The target is a bacterial GFA family protein.

Target sequence: MAGPLPEPVRRASCGCGQIELHASGEPRRVGLCHCLDCRKLHAAPITAFAIYSRSAVLITGTEKGPLPHAVLGTFQSKPGYHRAFCTRCGSQVFGVTDGSDEIELHLGSFDETNLFTPTYEAWTVRRETWLGVQPTLTRHFERDRLDDV

Starting minibinder sequence: GGESISVEIESPEDPEEFYKEILKALLKLAEEAKKRDVSFNLIIKMRNGEHKIVFLTARRLRKSREELEKLARVMLRDMLALN

Here is the predicted structure of the unmutated complex.
Amino acid sequence: MAGPLPEPVRRASCGCGQIELHASGEPRRVGLCHCLDCRKLHAAPITAFAIYSRSAVLITGTEKGPLPHAVLGTFQSKPGYHRAFCTRCGSQVFGVTDGSDEIELHLGSFDETNLFTPTYEAWTVRRETWLGVQPTLTRHFERDRLDDV
Amino acid sequence: GGESISVEIESPEDPEEFYKEILKALLKLAEEAKKRDVSFNLIIKMRNGEHKIVFLTARRLRKSREELEKLARVMLRDMLALN
């Protein structure tokens, strides 16, 4: 077995840069979602996301002058699922499920492109036909990944 | 929800001193995390006058000293790369 290698640390941010996320190592999985919530909340017909262990992601905010931590907003988009956003620029920055050790990051938040390759997609019943199906997708869920379809 | 507990530190130029300040703050927050399940913040006053806020959960802080030392090293590395 080779000795330990430095884990890559990848930077993501909101649009204005006030919220930063530093993700260490590789995500557990990378997927696409076509669901209505993702479409509405990201104003896009598709969302690409990377699932990390919460402990692999450091989340910071930057504020000038005396501190408030109000730059990070949160809301519960459905029972038990919390989404975080930048209160200045509106960018969605992560999602977390109650009781889970996972955090959902969005590929579009990362500074670098081509870091991740989605291998599955969720909510294919809402996939717009012009998007097509990428050949790297090996699993296709009509709805949620954990639904049996 | 909206309630949080925060610790503020300065950002010393010496990286080893900076690490020690980060770790001391994490250990202080970890003691509070044993008692309360709220949001926690480590606030670092940067030399340019800005404040860097590290957002932490009670779960993240309820770790062994060894794990908190590793977290402090990750924080130090990230702060130095951003400065």

All structures and binding outcomes described here are computed predictions, not measurements.

## Candidate 1: I53H/V54G

I53H/V54G is classified as affinity-reducing in the prediction, relative to the starting design, which remains the parent. In the binder's third strand, I53 forms a backbone hydrogen bond with target G61 and packs against target G61 and H69, while V54 rests on target L58 and T60. The candidate cannot be placed reliably. Glycine may loosen the strand and histidine adds polarity, but their effects cannot be separated.

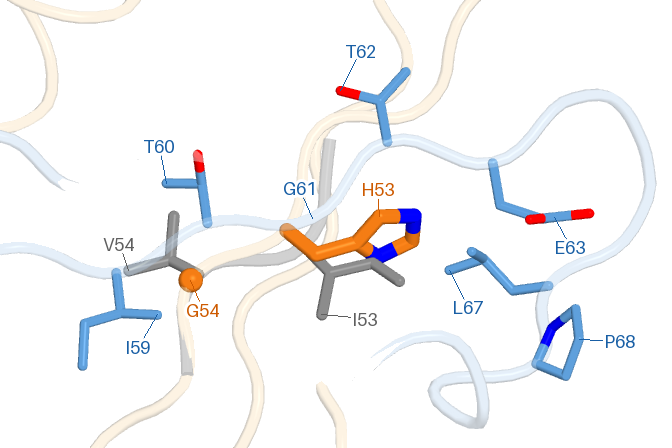
I53H/V54G laid onto the parent's pose near target I59 to E63, with old side chains gray, new ones orange and target residues blue. The close-ups each come from a single predicted structure, whose polar contacts are dashed; the text goes by what most predictions agree on, which may be fewer bonds.

## Candidate 2: F55R

Engineered into the parent, F55R loosens predicted binding. Binder F55, in the same strand, pairs its backbone with target I59 and contacts target I59, T60, G61 and L72. With arginine, no dependable binding arrangement emerges, probably because a charged group suits this largely nonpolar patch poorly. F55 stays.

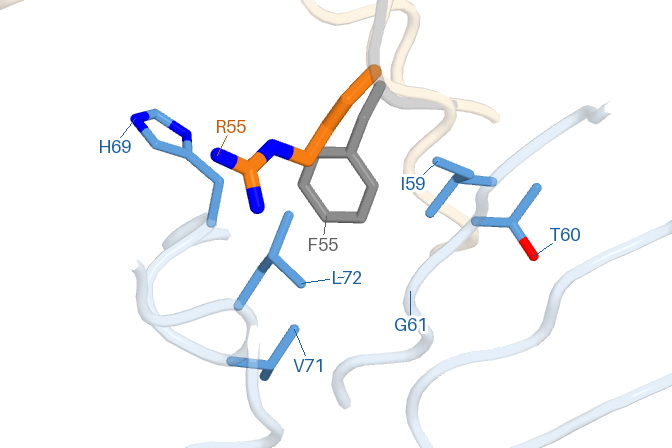
F55R laid onto the parent's pose, beside target I59, T60, G61 and L72.

## Candidate 3: H51R

Where H51R is made, the binder's predicted affinity climbs. This third-strand position keeps its backbone hydrogen bond with target E63 but loses histidine's bond to the backbone of target G65. Further along, binder F55 gains contact with target V71. That packing may help, although the contacts offer no clear explanation. H51R is carried forward.

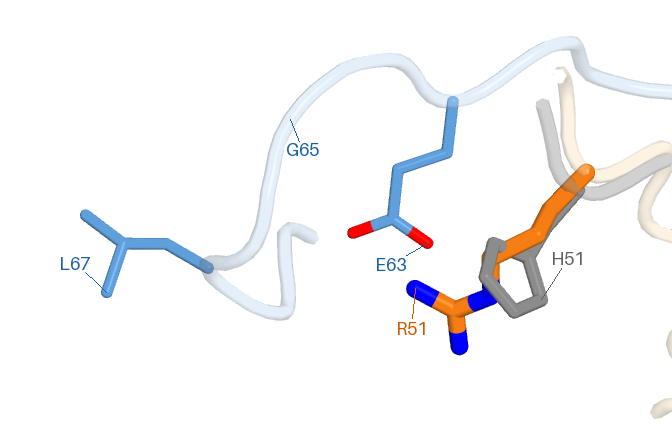
H51R with target E63, G65 and L67.

## Candidate 4: E50A

Against the parent, E50A ties on predicted affinity. The third-strand glutamate touches target T62 and forms a salt bridge with target K64; alanine retains only packing against K64. Binder R59 gains a hydrogen bond to the backbone of target S100, while binder I53 stops packing against target G61. The salt bridge appears dispensable, and the parent is retained.

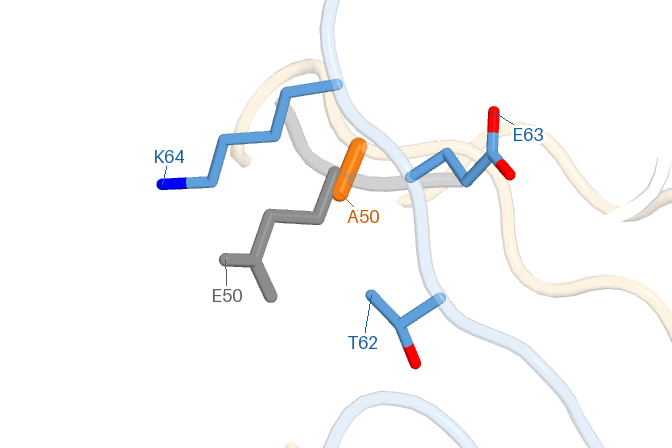
E50A beside target T62, E63 and K64.

## Candidate 5: M75I

With M75I, predicted binding goes up. Position 75 lies in the binder's second helix, where both side chains meet target L58. Binder R60 gains packing against target S55 and binder D78 a hydrogen bond to target H22, while binder V54 eases away from target L58. The shorter, branched isoleucine may seat the helix more favorably. This candidate becomes the parent.

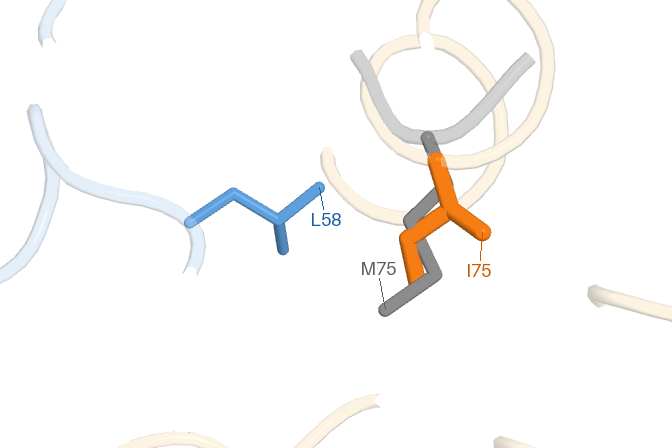
M75I next to target L58.

## Candidate 6: E50K/V54Y

E50K/V54Y gives a far worse binder in the prediction and is discarded. In the parent, E50 forms a salt bridge with target K64, and V54 only grazes target L58, I59 and T60. The candidate's placement is uncertain. Lysine could repel target K64 and tyrosine could crowd the paired strands, but neither cause is isolated.

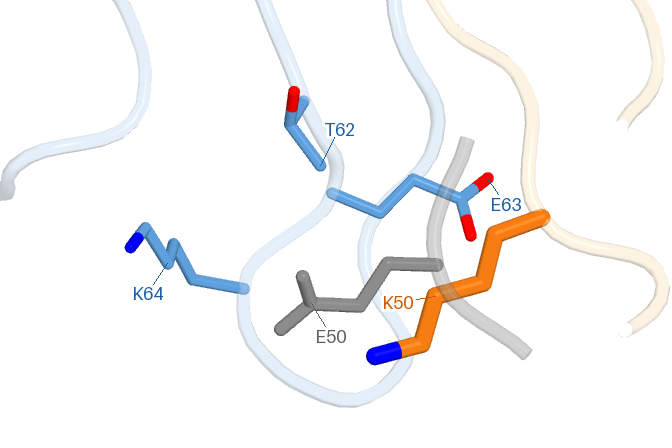
The E50K edit with target T62, E63 and K64.

## Candidate 7: I75N

The prediction classes I75N as strongly affinity-reducing. Binder I75 lies against target L58, whereas the asparagine candidate has no reliably modelled position on the target. Since methionine and isoleucine both make this contact, a polar amide is probably a poor partner for the target leucine. I75 is kept.

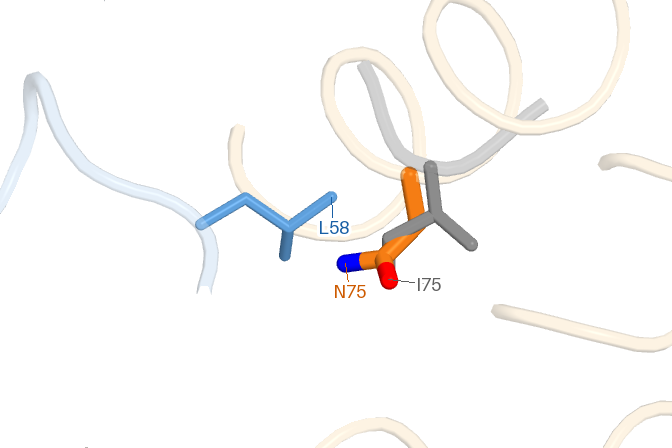
I75N beside target L58.

## Candidate 8: K52H/R77Y

Introduced into the parent, K52H/R77Y greatly loosens predicted binding. In the binder strand, histidine keeps lysine's hydrogen bond and packing with target T62 but loses the salt bridge to target E20. In the second helix, R77 has no consistent partner, while tyrosine reaches target L5. Binder E50 also loses packing against target T62 and K64, as does binder F55 against target V71. These losses may outweigh the new contact, though either edit could be responsible. Neither is kept.

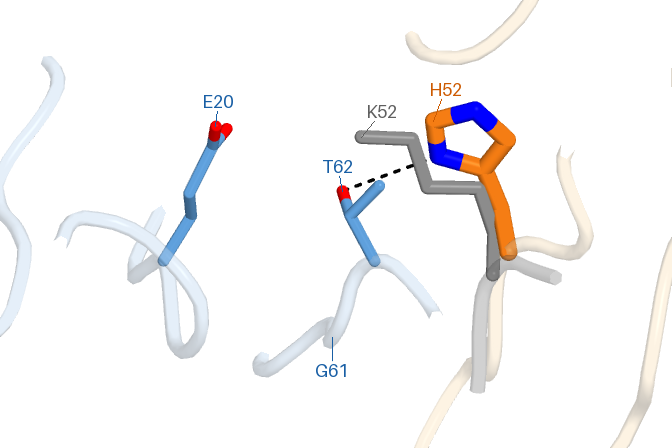
The K52H edit with target E20, G61 and T62.

## Candidate 9: V74F/D78V

Where V74F/D78V is made, predicted affinity climbs sharply. Both positions lie in the binder's second helix. V74 only brushes target L58, but phenylalanine spreads across target V9, S24, A56, V57 and L58. Valine at 78 gives up aspartate's hydrogen bond to target H22 while still packing against target H22 and L58. Binder R77 gains a hydrogen bond to the backbone of target E7.

Broader nonpolar coverage and removal of a charge beside target L58 plausibly both contribute. The two edits are carried forward together.

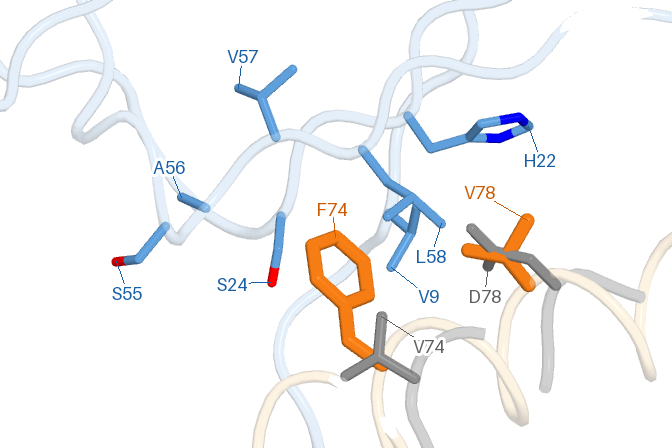
V74F/D78V among target V9, H22, S24, A56, V57 and L58.

## Candidate 10: I53V

Against the parent, I53V ties on computed affinity. Valine preserves the backbone hydrogen bond with target G61, and its packing shifts from target G61 to E63. Both side chains are β-branched and favor strands, which may explain the tolerance. The parent is unchanged.

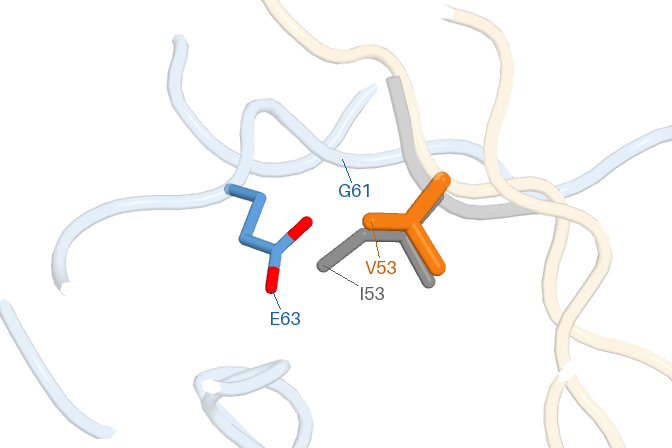
I53V with target G61 and E63.

## Candidate 11: V78L

With V78L, predicted binding goes down. Leucine contacts target H22 and L58 just as valine does, while neighboring binder R77 shifts its packing from target V9 to P6. The larger side chain may nudge the helix, but the contacts do not settle the cause. V78 stays.

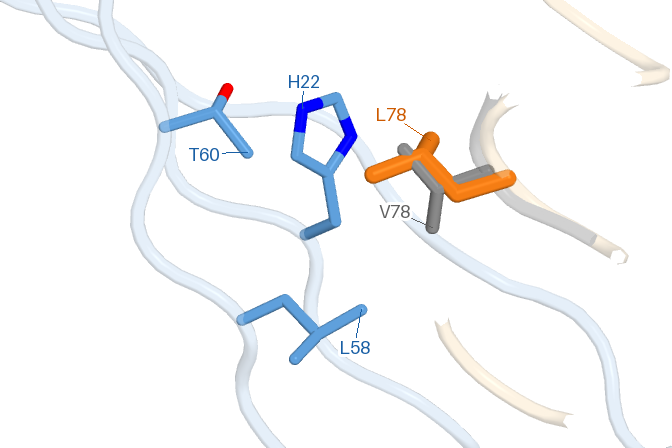
V78L near target H22, L58 and T60.

## Candidate 12: V54M

V54M yields a worse binder in the prediction. Binder V54 contacts target L58, whereas methionine meets target T60 instead. A compact, strand-favoring residue seems to fit best here, consistent with the losses in the paired candidates containing glycine or tyrosine. The edit is dropped.

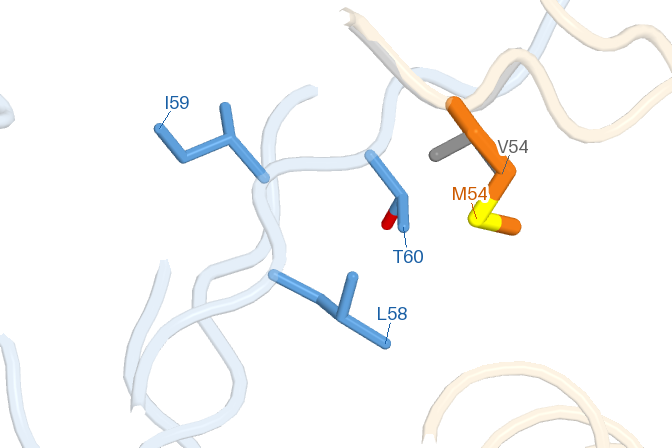
V54M beside target L58, I59 and T60.

## Candidate 13: E50T/I53V

E50T/I53V is classified as affinity-neutral in the prediction. Binder E50 packs against target T62 and K64, while threonine only skims T62. Valine at binder position 53 keeps the backbone bond to target G61 without isoleucine's packing there. These side-chain contacts again appear to contribute little, and the parent is retained.

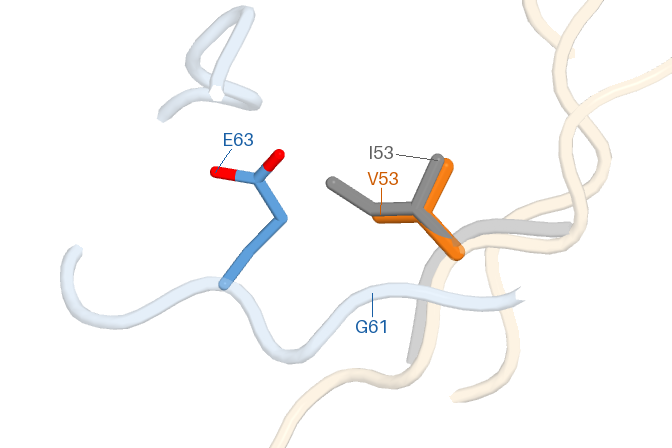
The I53V edit near target G61 and E63.

## Candidate 14: F55L/V78N

Built into the parent, F55L/V78N severely weakens predicted binding. Leucine keeps the backbone bond and packing with target I59 but loses phenylalanine's contacts with target T60, G61, V71 and L72. Asparagine retains valine's contact with target L58 but not H22. Binder R51 gains a hydrogen bond to target E63, yet binder E50 loses packing and binder K52 a hydrogen bond at target T62, and binder R77 loses its bond to target E7. Reduced nonpolar coverage at either edited site could be responsible. Neither edit is kept.

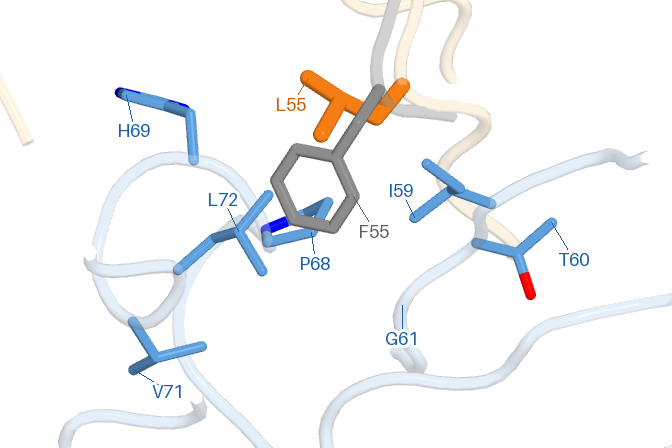
The F55L edit among target I59, T60, G61, V71 and L72.

## Candidate 15: R59E/F74L

Where R59E/F74L is made, predicted affinity is preserved. Binder R59, in a loop, hydrogen-bonds to the backbone of target S100 but sits near the like charge of target R54; glutamate forms a salt bridge with that arginine instead. Leucine at binder position 74 keeps only target L58 from phenylalanine's broad patch. Better charge pairing may offset lost packing, or both effects may be small. The parent stays.

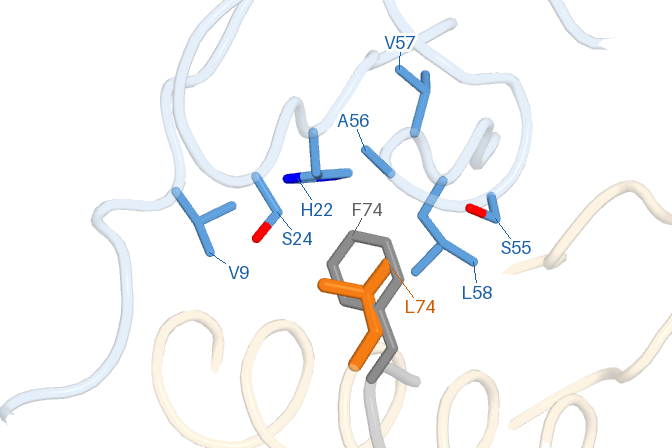
The F74L edit with target V9, S24, A56, V57 and L58.

## Candidate 16: I53T/F74L

Against the parent, I53T/F74L loses on predicted affinity and is set aside. Threonine holds the backbone bond to target G61 but lacks isoleucine's packing. Leucine only grazes target V9, S24, S55, A56 and L58, around the patch that phenylalanine covers. The contrast with candidate 15 could reflect threonine's polarity or the absence of R59E.

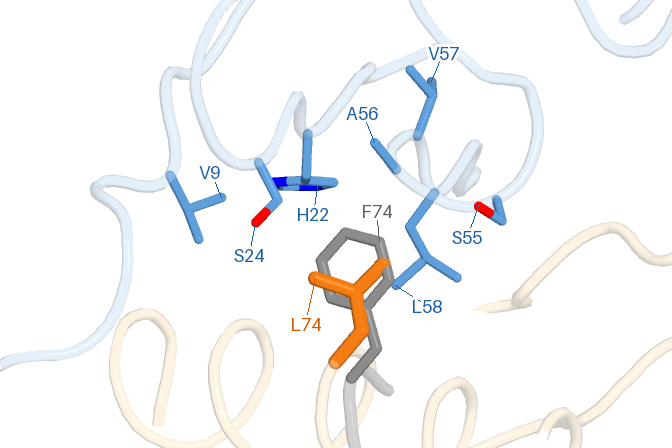
The F74L edit near target V9, S24, S55, A56 and L58.

## Candidate 17: R51N

With R51N, predicted binding stays put. Asparagine keeps the backbone bond with target E63 and trades arginine's salt bridge to that residue for a hydrogen bond to the backbone of target G65. The starting histidine makes the same contacts as asparagine, so they do not explain why it trails arginine. R51 is retained.

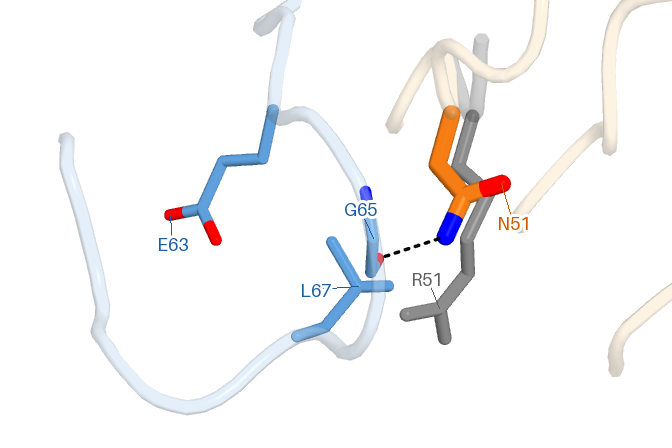
R51N beside target E63, G65 and L67.

## Candidate 18: I53V/F74N

I53V/F74N is predicted to make a far worse binder. Valine keeps the backbone bond to target G61 without the packing, and binder R51 gains packing against target E63. Asparagine, however, reduces phenylalanine's broad coverage to a faint touch on target L58. Because I53V alone is neutral, the small polar residue at binder position 74 is the likely cause. The pair is discarded.

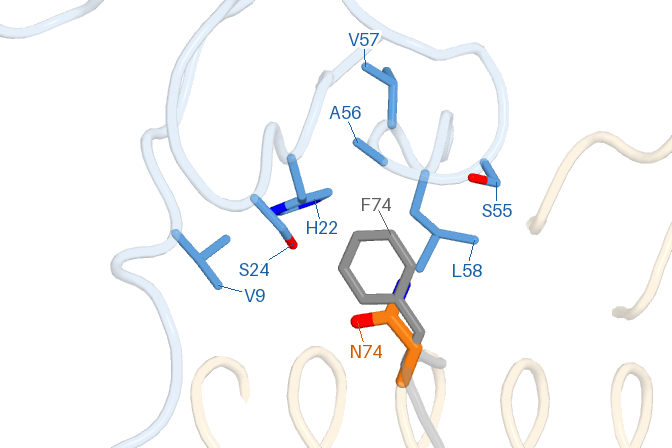
The F74N edit with target V9, S24, A56, V57 and L58.

## Candidate 19: K52R

The prediction classes K52R as affinity-neutral. Arginine keeps lysine's hydrogen bond to target T62 and adds a salt bridge with target E20, but no longer packs against T62. Binder I53 also loses packing against target G61. The changes may balance, and the parent is retained.

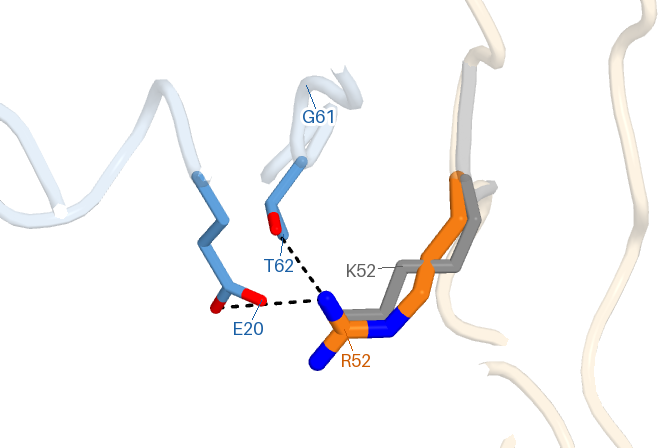
K52R near target E20, G61 and T62.

## Final design and target preferences

The best design is candidate 9, which carries H51R/V74F/M75I/D78V. It is predicted to bind far better than the start, and its interface is modelled with confidence.

Final sequence: GGESISVEIESPEDPEEFYKEILKALLKLAEEAKKRDVSFNLIIKMRNGERKIVFLTARRLRKSREELEKLARFILRVMLALN

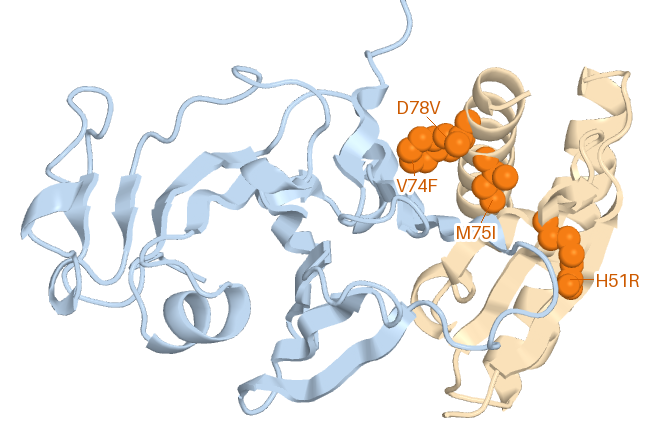
The whole final complex, with the target pale blue, the binder pale orange and side chains that differ from the start as orange spheres.

The predictions favor a binder strand whose backbone pairs at positions 51, 53 and 55 with target E63, G61 and I59. Along that strand they favor phenylalanine at 55, compact valine at 54, isoleucine or valine at 53, lysine or arginine at 52, and arginine or asparagine at 51. Binder position 50 tolerates alanine or threonine in place of glutamate.

On the binder's second helix, they favor a nonpolar cluster around target L58: phenylalanine at 74, isoleucine at 75 and valine at 78. Leucine at 74 holds level only in the candidate that also carries R59E. The clearest things to avoid in the binder are asparagine at 74 or 75, arginine at 55, and longer side chains such as methionine at 54 or leucine at 78.